Designing an antibody Fv against acyl carrier protein

The target, acyl carrier protein: MSGQLAELNLEELREVVAKVLDIEAEELTDDADFVDDLEVDSLMALEVVVVLEKKYGVKIPESELKEFTCLSRAYELLQAKVQAR

The starting Fv, with each chain numbered sequentially (H: marks heavy-chain residues, L: light-chain residues, and target residues have no prefix): VH: DVQLQESGPSLVKPSQTLSLTCSVTGDVDDSDFWSWIRKFPGNRLEYMGYVWYYEVTDYNPSLKSRISITRDTSKNQYYLDLNSVTTEDTATYYCANPLSGYWGQGTLVTVSA VL: DIVLTQSPATLSVTPGNSVSLSCRASQSVDLLLHWYQQKSHESPRLLIKFALALLSGIPSRFSGSGSGTDFTLSINSVETEDFGMYFCQQLQGLPDTFGGGTKLEIK

Modelled complex:
Amino acid sequence: MSGQLAELNLEELREVVAKVLDIEAEELTDDADFVDDLEVDSLMALEVVVVLEKKYGVKIPESELKEFTCLSRAYELLQAKVQAR
Amino acid sequence: DVQLQESGPSLVKPSQTLSLTCSVTGDVDDSDFWSWIRKFPGNRLEYMGYVWYYEVTDYNPSLKSRISITRDTSKNQYYLDLNSVTTEDTATYYCANPLSGYWGQGTLVTVSA
Amino acid sequence: DIVLTQSPATLSVTPGNSVSLSCRASQSVDLLLHWYQQKSHESPRLLIKFALALLSGIPSRFSGSGSGTDFTLSINSVETEDFGMYFCQQLQGLPDTFGGGTKLEIK
């Protein structure tokens, strides 16, 4: 049985991103700003991107990173990408 | 501080299945990706695939018909099965987490009759 | 597959001098490129994440630069412990791919 790409689920996404950022899932609220509220820097952002690309089998070009401002926005953007895969 | 150790046979005959185990010790994080990478004679490195903590896997398309990567979270072990090997599969096999920078020491597997 | 071409294949240097190692990608990989060192009889060691970020514990004489298709690993004032193979890896395209390596050796 070869591997399967994950289906998009908001609570699972929260857990994944929180683990990569080394914070508690409760701190990663839907609208918390990654930069302003959670202090995500460029290295952390690239780590999150690689994890999400591999988990969901999608591409997140550097030009789109500015749109990933919070968890809920990330969820919407990933949803579009998962549907297009 | 994570340590990875590959184990398995060093000699496999053509057409058999190559089976390797990666044992992980130390501060293991369930969110890590655990991959298999091999180094051929002549220093060419090839990414084989990974397994992730929700059993999500991705395989190099060149291997996808022959490869299986699985995990046993209760043992912190990750497994590579490569079916129908040929002499061209002779390589040093590494388990690795390239995001954290941890690599095992590698194990040489020779495929010969 | 994205091809990574490393040059030169071999670089001979006297300790104390500085060197630059090149990795060039067949298409843009943005910043999703890692640099590794592998010494004889050792496993690869990650030096630089995402083209630019030096890992904790790696000497500051190592640095990375570039984005897109052209990347450079620089070593200021090479020390005898630095000799070995250096590889780049891209994480942008599937599958991940590696360069052919640059051997850094004593002159």

Every structure and effect on binding described here is a computed estimate, and none was measured.

The first step combined H:Y50I/H:L99F/L:D96T. H:Y50 in CDR-H2 lay against K54 and hydrogen-bonded to its backbone, H:L99 in CDR-H3 touched V50, and L:D96 in CDR-L3 formed a salt bridge with K54. The set was computed to be unfavorable and was dropped. The new complex could not be modelled reliably. Removing both polar partners of K54 may have been costly, but no substitution could be blamed individually.

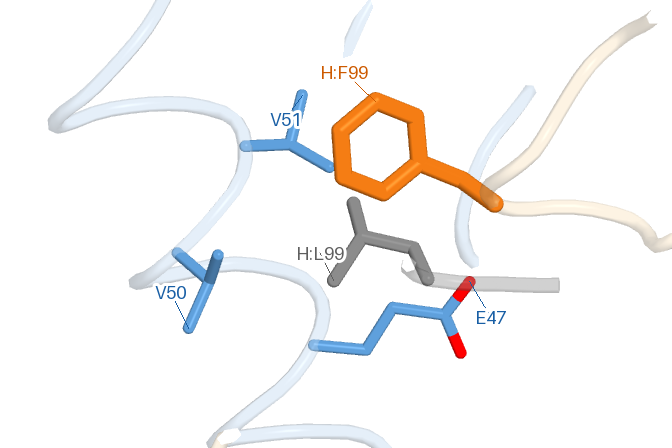
H:L99F near E47, V50 and V51, with the old side chain in gray, the new one in orange and target residues in blue. Here and below, any dashes link polar atoms that lie close in one sampled model; the text counts only contacts that most of the models share.

H:E55G removed a CDR-H2 side chain that had no consistent contact with the target. Predicted binding was essentially unchanged, and the starting design was retained. The glycine grazed Q4, while H:D30 gained a salt bridge with K19 and H:Y54 left E12. The glutamate apparently contributed little.

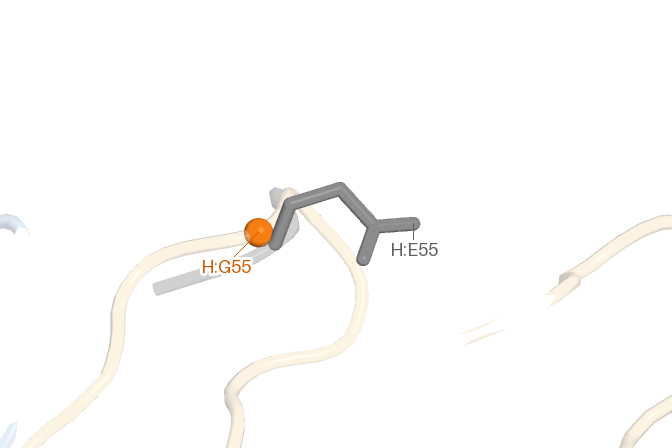
H:E55G, with no target residue close enough to be drawn.

In CDR-L3, L:G93D replaced a glycine that only brushed K59. It was computed to be neutral and was not kept. The aspartate did form a salt bridge with K59, but exposed charge pairs often repay little more than the cost of displacing water.

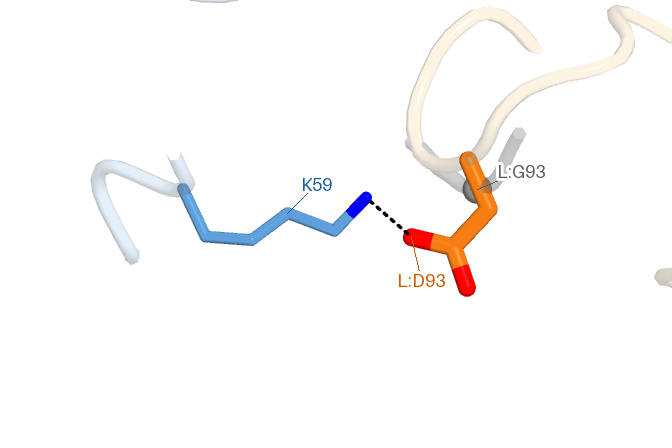
L:G93D beside K59.

Next came H:V56L/L:L31Q/L:F50L. H:V56 in CDR-H2 rested on A6, L:L31 in CDR-L1 touched L46, and L:F50 in CDR-L2 covered a helical patch of L43, L46, E47 and V50. This variant was expected to bind about as well as the start, which stayed in place. The new residues preserved those contacts, except that the leucine at L:50 missed V50. The combination seemed tolerated, although opposing effects could have cancelled.

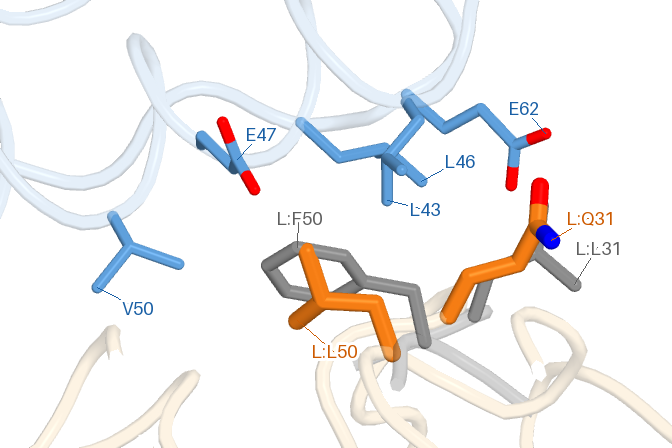
L:F50L and L:L31Q with L43, L46, E47, V50 and E62.

L:F50W enlarged the ring lying over L43, L46, E47 and V50. The result was a predicted loss, so phenylalanine stayed. No trustworthy binding arrangement emerged, and one possible reason is that the indole was too bulky to settle against the helix.

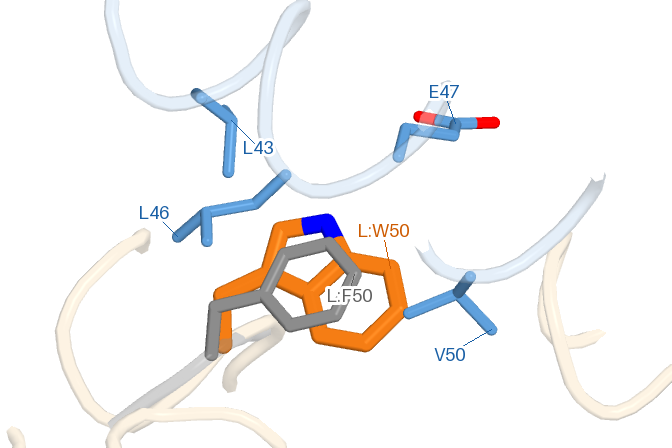
L:F50W with L43, L46, E47 and V50.

The following step made H:D58N/L:Q92H/L:G93D. H:D58 in CDR-H2 had no lasting target contact, while in CDR-L3 the backbone of L:Q92 hydrogen-bonded to K59 and L:G93 skimmed the same lysine. The combination was predicted to boost binding and became the best design so far. L:H92 kept the backbone bond and added another hydrogen bond to K59, L:D93 paired with its charge, and L:L91 came against V50. H:N58 showed no stable contact in this model. A fuller grip on K59 may have helped, but L:G93D alone had been neutral, and this step could not apportion the credit.

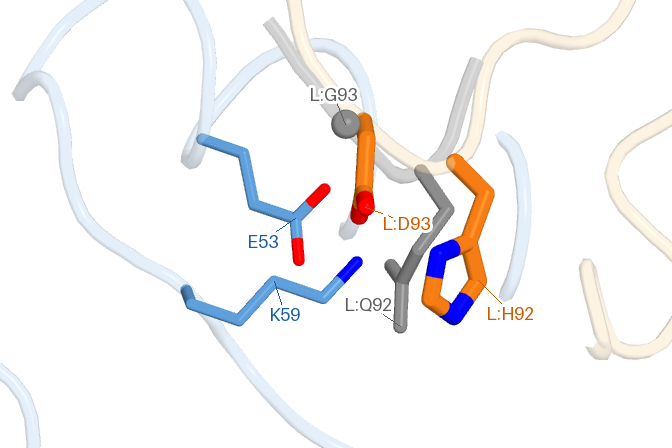
L:Q92H and L:G93D near E53 and K59.

On this new background, L:D96Y exchanged the salt-bridge partner of K54 for an aromatic residue. A large predicted loss ruled it out. The model could not place the antibody with any certainty. Tyrosine is uncharged and much larger than aspartate, so it probably gave up the attraction to K54 and may also have crowded the site. The earlier variant containing L:D96T had lacked this charge too.

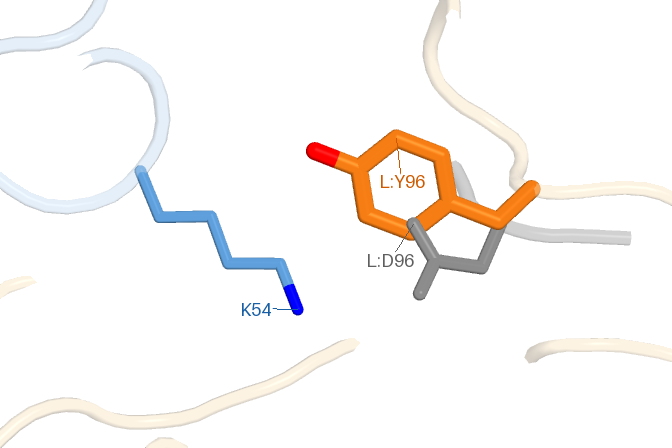
L:D96Y beside K54.

H:S31Q/H:D32W/L:F50V altered both chains. In CDR-H1, H:S31 touched and hydrogen-bonded to K19, which H:D32 only just reached, while L:F50 lay on L46, E47 and V50. The variant was expected to be a much weaker binder and was discarded. Its contacts could not be read with confidence. Extra bulk near K19 and reduced coverage of the helix were both plausible causes.

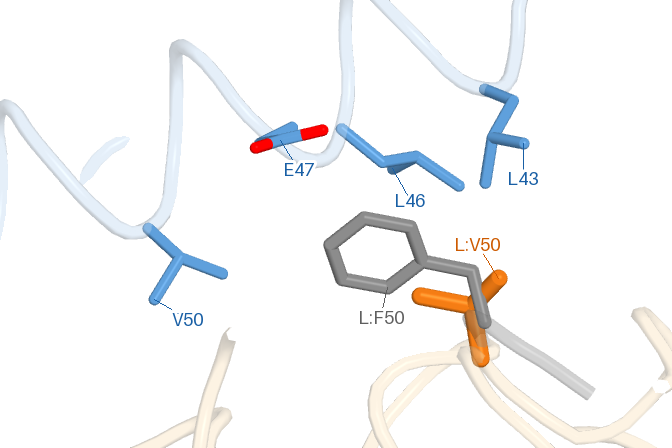
L:F50V with L43, L46, E47 and V50.

L:D30K reversed the charge of a CDR-L1 aspartate that sat against the similarly charged E62. It was computed to be strongly unfavorable and was not adopted. No dependable complex was obtained, and the earlier contacts did not explain the result, since lysine might have been expected to attract E62. A nearby like charge was evidently a poor guide to what this position would accept.

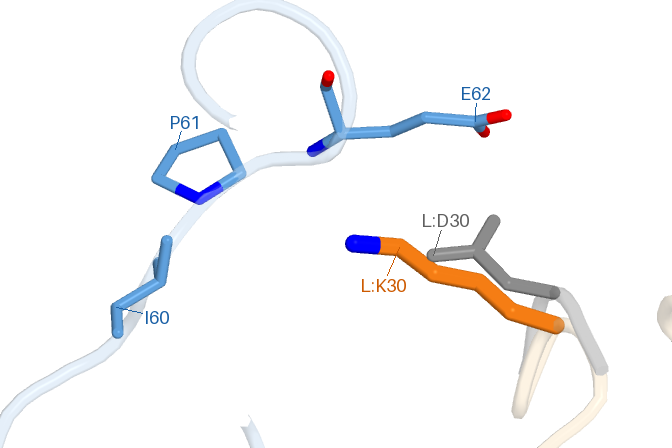
L:D30K near I60, P61 and E62.

In CDR-H2, H:W52F shrank an aromatic side chain that leaned on V51 and K55. This brought a predicted gain and was carried forward in the best design so far. Phenylalanine retained both neighbors and also reached K54, although H:D29 lost a salt bridge with K19 and H:Y54 moved off E12. The smaller ring may have fitted more closely between the valine and the nonpolar stems of the lysines.

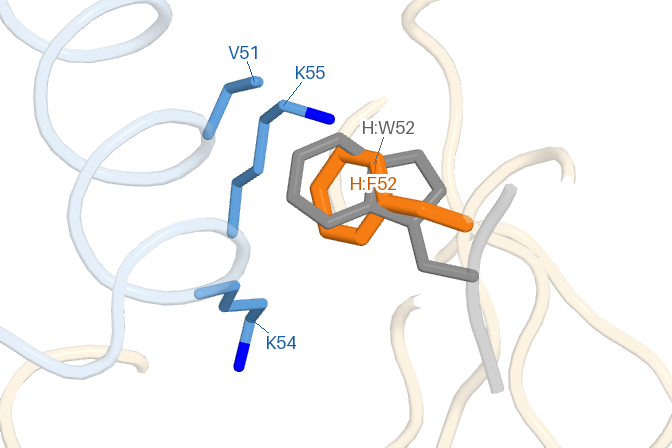
H:W52F with V51, K54 and K55.

H:F33P replaced the CDR-H1 ring resting against K54. The substitution was predicted to diminish binding and was set aside. Proline still touched K54 and H:Y54 returned to E12, but L:H92 lost a hydrogen bond to K59. Proline offers less surface and constrains the backbone, either of which could have disturbed the fit.

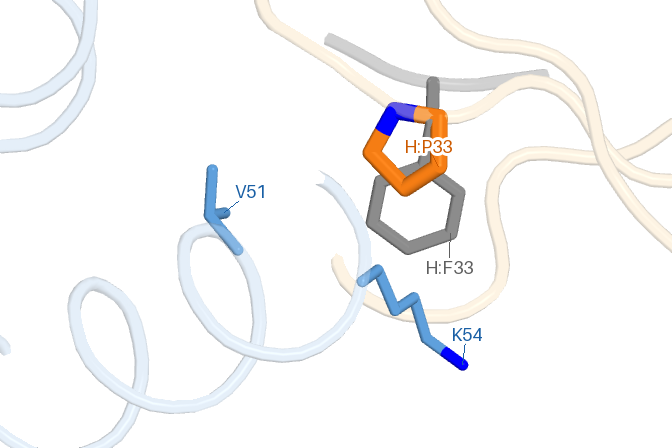
H:F33P near V51 and K54.

L:F50I returned to the phenylalanine spanning L43, L46, E47 and V50. The predicted loss was large, and the substitution was rejected. Isoleucine reached only L43 and L46, and the backbone hydrogen bond between H:Y59 and S2 also disappeared. Like valine, isoleucine branches close to the backbone, which may have kept it from extending across the patch. Leucine, which branches farther out, had still reached E47 and had been tolerated alongside other substitutions.

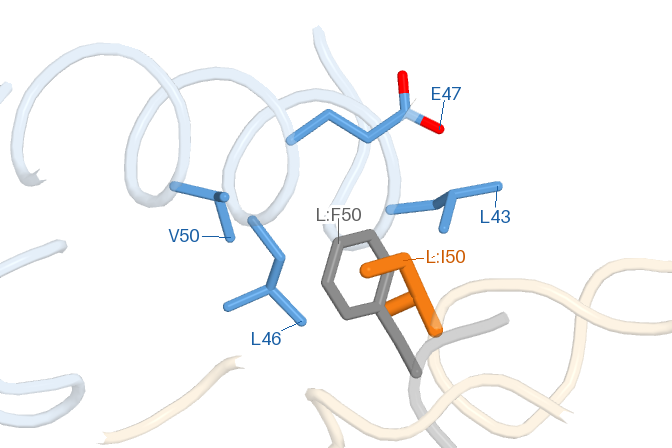
L:F50I with L43, L46, E47 and V50.

H:V56F put a ring in place of a valine that by now nestled among L5, A6 and K55. A weaker binder was expected, so valine remained. Phenylalanine kept L5 and A6 but not K55, and H:Y59 lost its backbone bond to S2, while H:D29 regained its salt bridge with K19. Leucine had been accommodated in an earlier combination, which suggested that the rigid ring was too large to leave the target's N-terminal segment undisturbed.

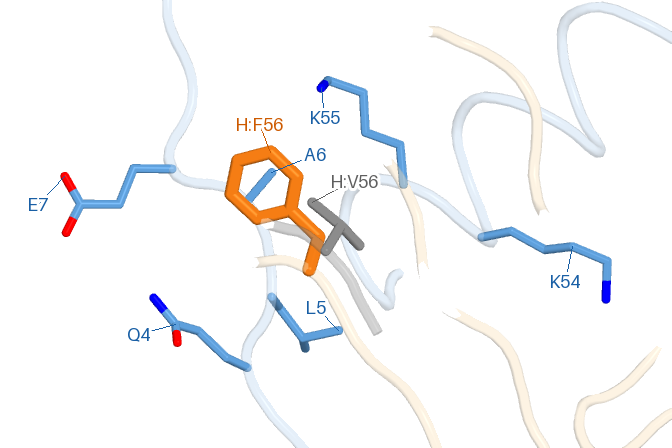
H:V56F with Q4, L5, A6, E7, K54 and K55.

H:N58D restored the starting residue where asparagine now touched M1 and hydrogen-bonded to the backbone of S2. The reversion was computed to be unfavorable, and asparagine was kept. Aspartate held no persistent contact, and the bond from H:Y59 to S2 was lost as well. An amide can donate a hydrogen bond to a backbone carbonyl whereas a carboxylate cannot, which may explain the preference. This single substitution showed that H:N58 mattered to the prediction, at least on this background.

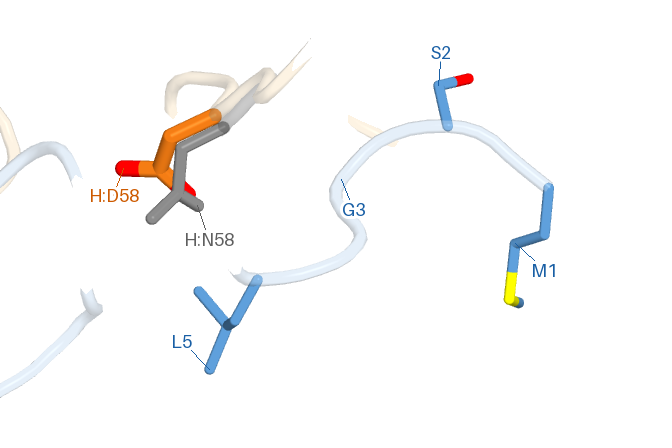
H:N58D near M1, S2, G3 and L5.

H:L99Y changed the CDR-H3 leucine in contact with V50. It was predicted to diminish binding and went no further. Tyrosine kept V50, touched K54 and hydrogen-bonded to it, and H:D29 formed a salt bridge with K19, so the contacts did not account for the loss. The first step had also placed a ring here, hinting that a compact aliphatic side chain fitted better.

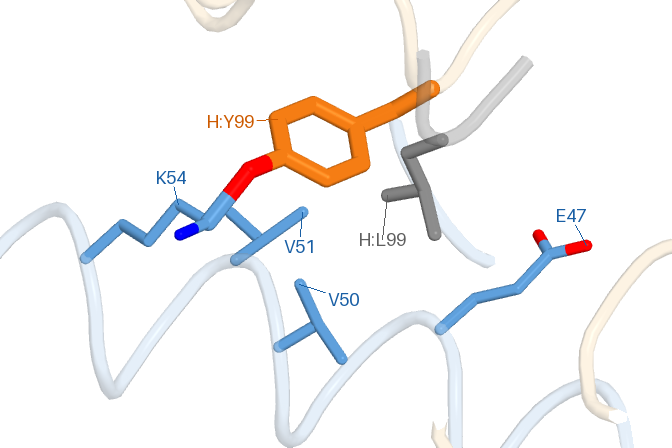
H:L99Y with E47, V50, V51 and K54.

In CDR-H2, H:Y54D replaced a tyrosine that no longer made regular contact with the target. The variant was expected to be a stronger binder and became the best design so far. Aspartate formed a salt bridge with K55, despite lying near the negative E12. H:S31 traded its packing against K19 for a backbone hydrogen bond, H:D32 reached V51, and L:L31 left L46. Converting an idle ring into a partner for K55 probably outweighed the repulsion.

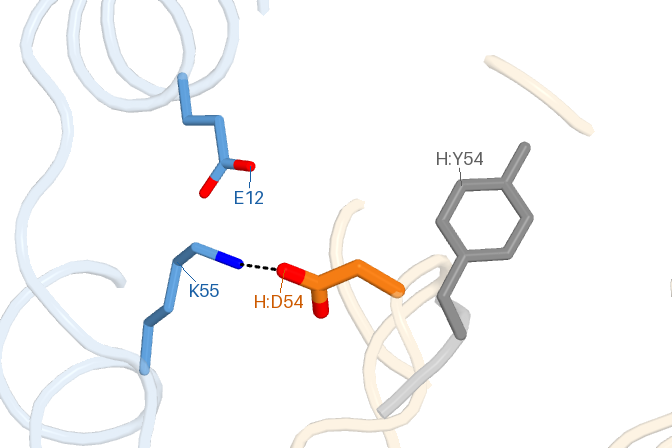
H:Y54D with E12 and K55.

H:Y59Q altered the CDR-H2 residue that lay along S2 and G3 and shared a backbone hydrogen bond with S2. Predicted binding held about level, and the substitution was not taken up. Glutamine only brushed M1 and S2. H:S31 lost its bond to K19 and H:D32 left V51, but H:D29, H:L99 and L:L31 met K19, E47 and L46, respectively, and H:D54 moved away from E12. These shifts may have offset one another.

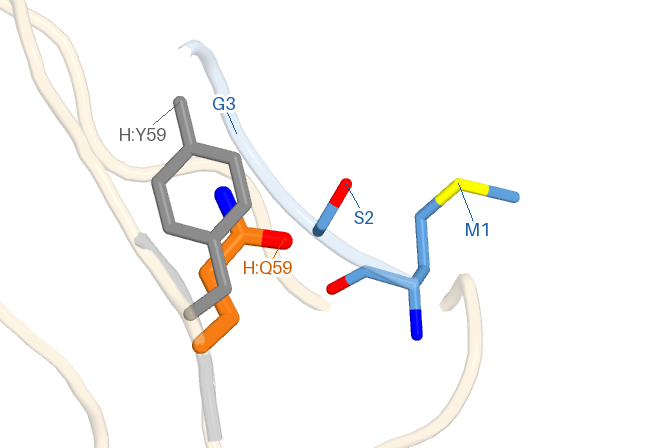
H:Y59Q near M1, S2 and G3.

The best design overall carried H:W52F/H:Y54D/H:D58N/L:Q92H/L:G93D. Its interface was modelled with confidence, and it was expected to be a much stronger binder than the start.

Its sequence was: VH: DVQLQESGPSLVKPSQTLSLTCSVTGDVDDSDFWSWIRKFPGNRLEYMGYVFYDEVTNYNPSLKSRISITRDTSKNQYYLDLNSVTTEDTATYYCANPLSGYWGQGTLVTVSA VL: DIVLTQSPATLSVTPGNSVSLSCRASQSVDLLLHWYQQKSHESPRLLIKFALALLSGIPSRFSGSGSGTDFTLSINSVETEDFGMYFCQQLHDLPDTFGGGTKLEIK

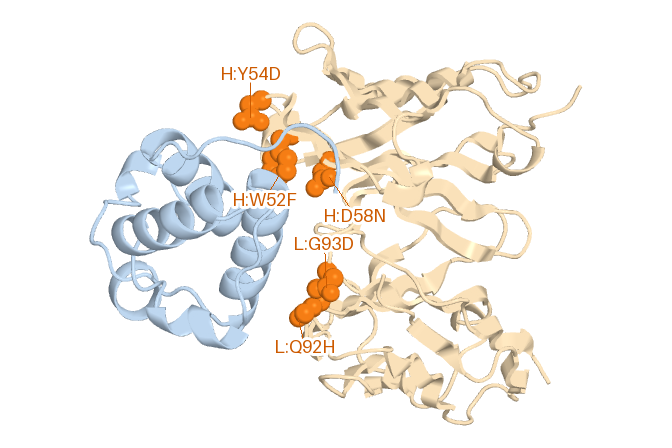
The final complex, with the target in pale blue, the binder in pale orange and the side chains that differ from the start as orange spheres.

Taken together, the predictions favored nonpolar side chains of well-matched size over the target's helices: phenylalanine at L:50 across L43, L46, E47 and V50, leucine at H:99 on V50, and phenylalanine at H:33 and H:52 around K54, with the latter also meeting V51 and K55. They favored acidic partners for the lysines, with L:D96 at K54, supported by H:Y50, and H:D54 at K55. L:D93 and L:H92 held K59, though their benefit appeared only in a combination. Along the target's N-terminal segment, the preference was for a small aliphatic residue at H:56 and a neutral amide at H:58. The changes to avoid, by these predictions, were tryptophan or a beta-branched residue at L:50, rings at H:56 or H:99, proline at H:33, lysine at L:30 and removal of the acid at L:96.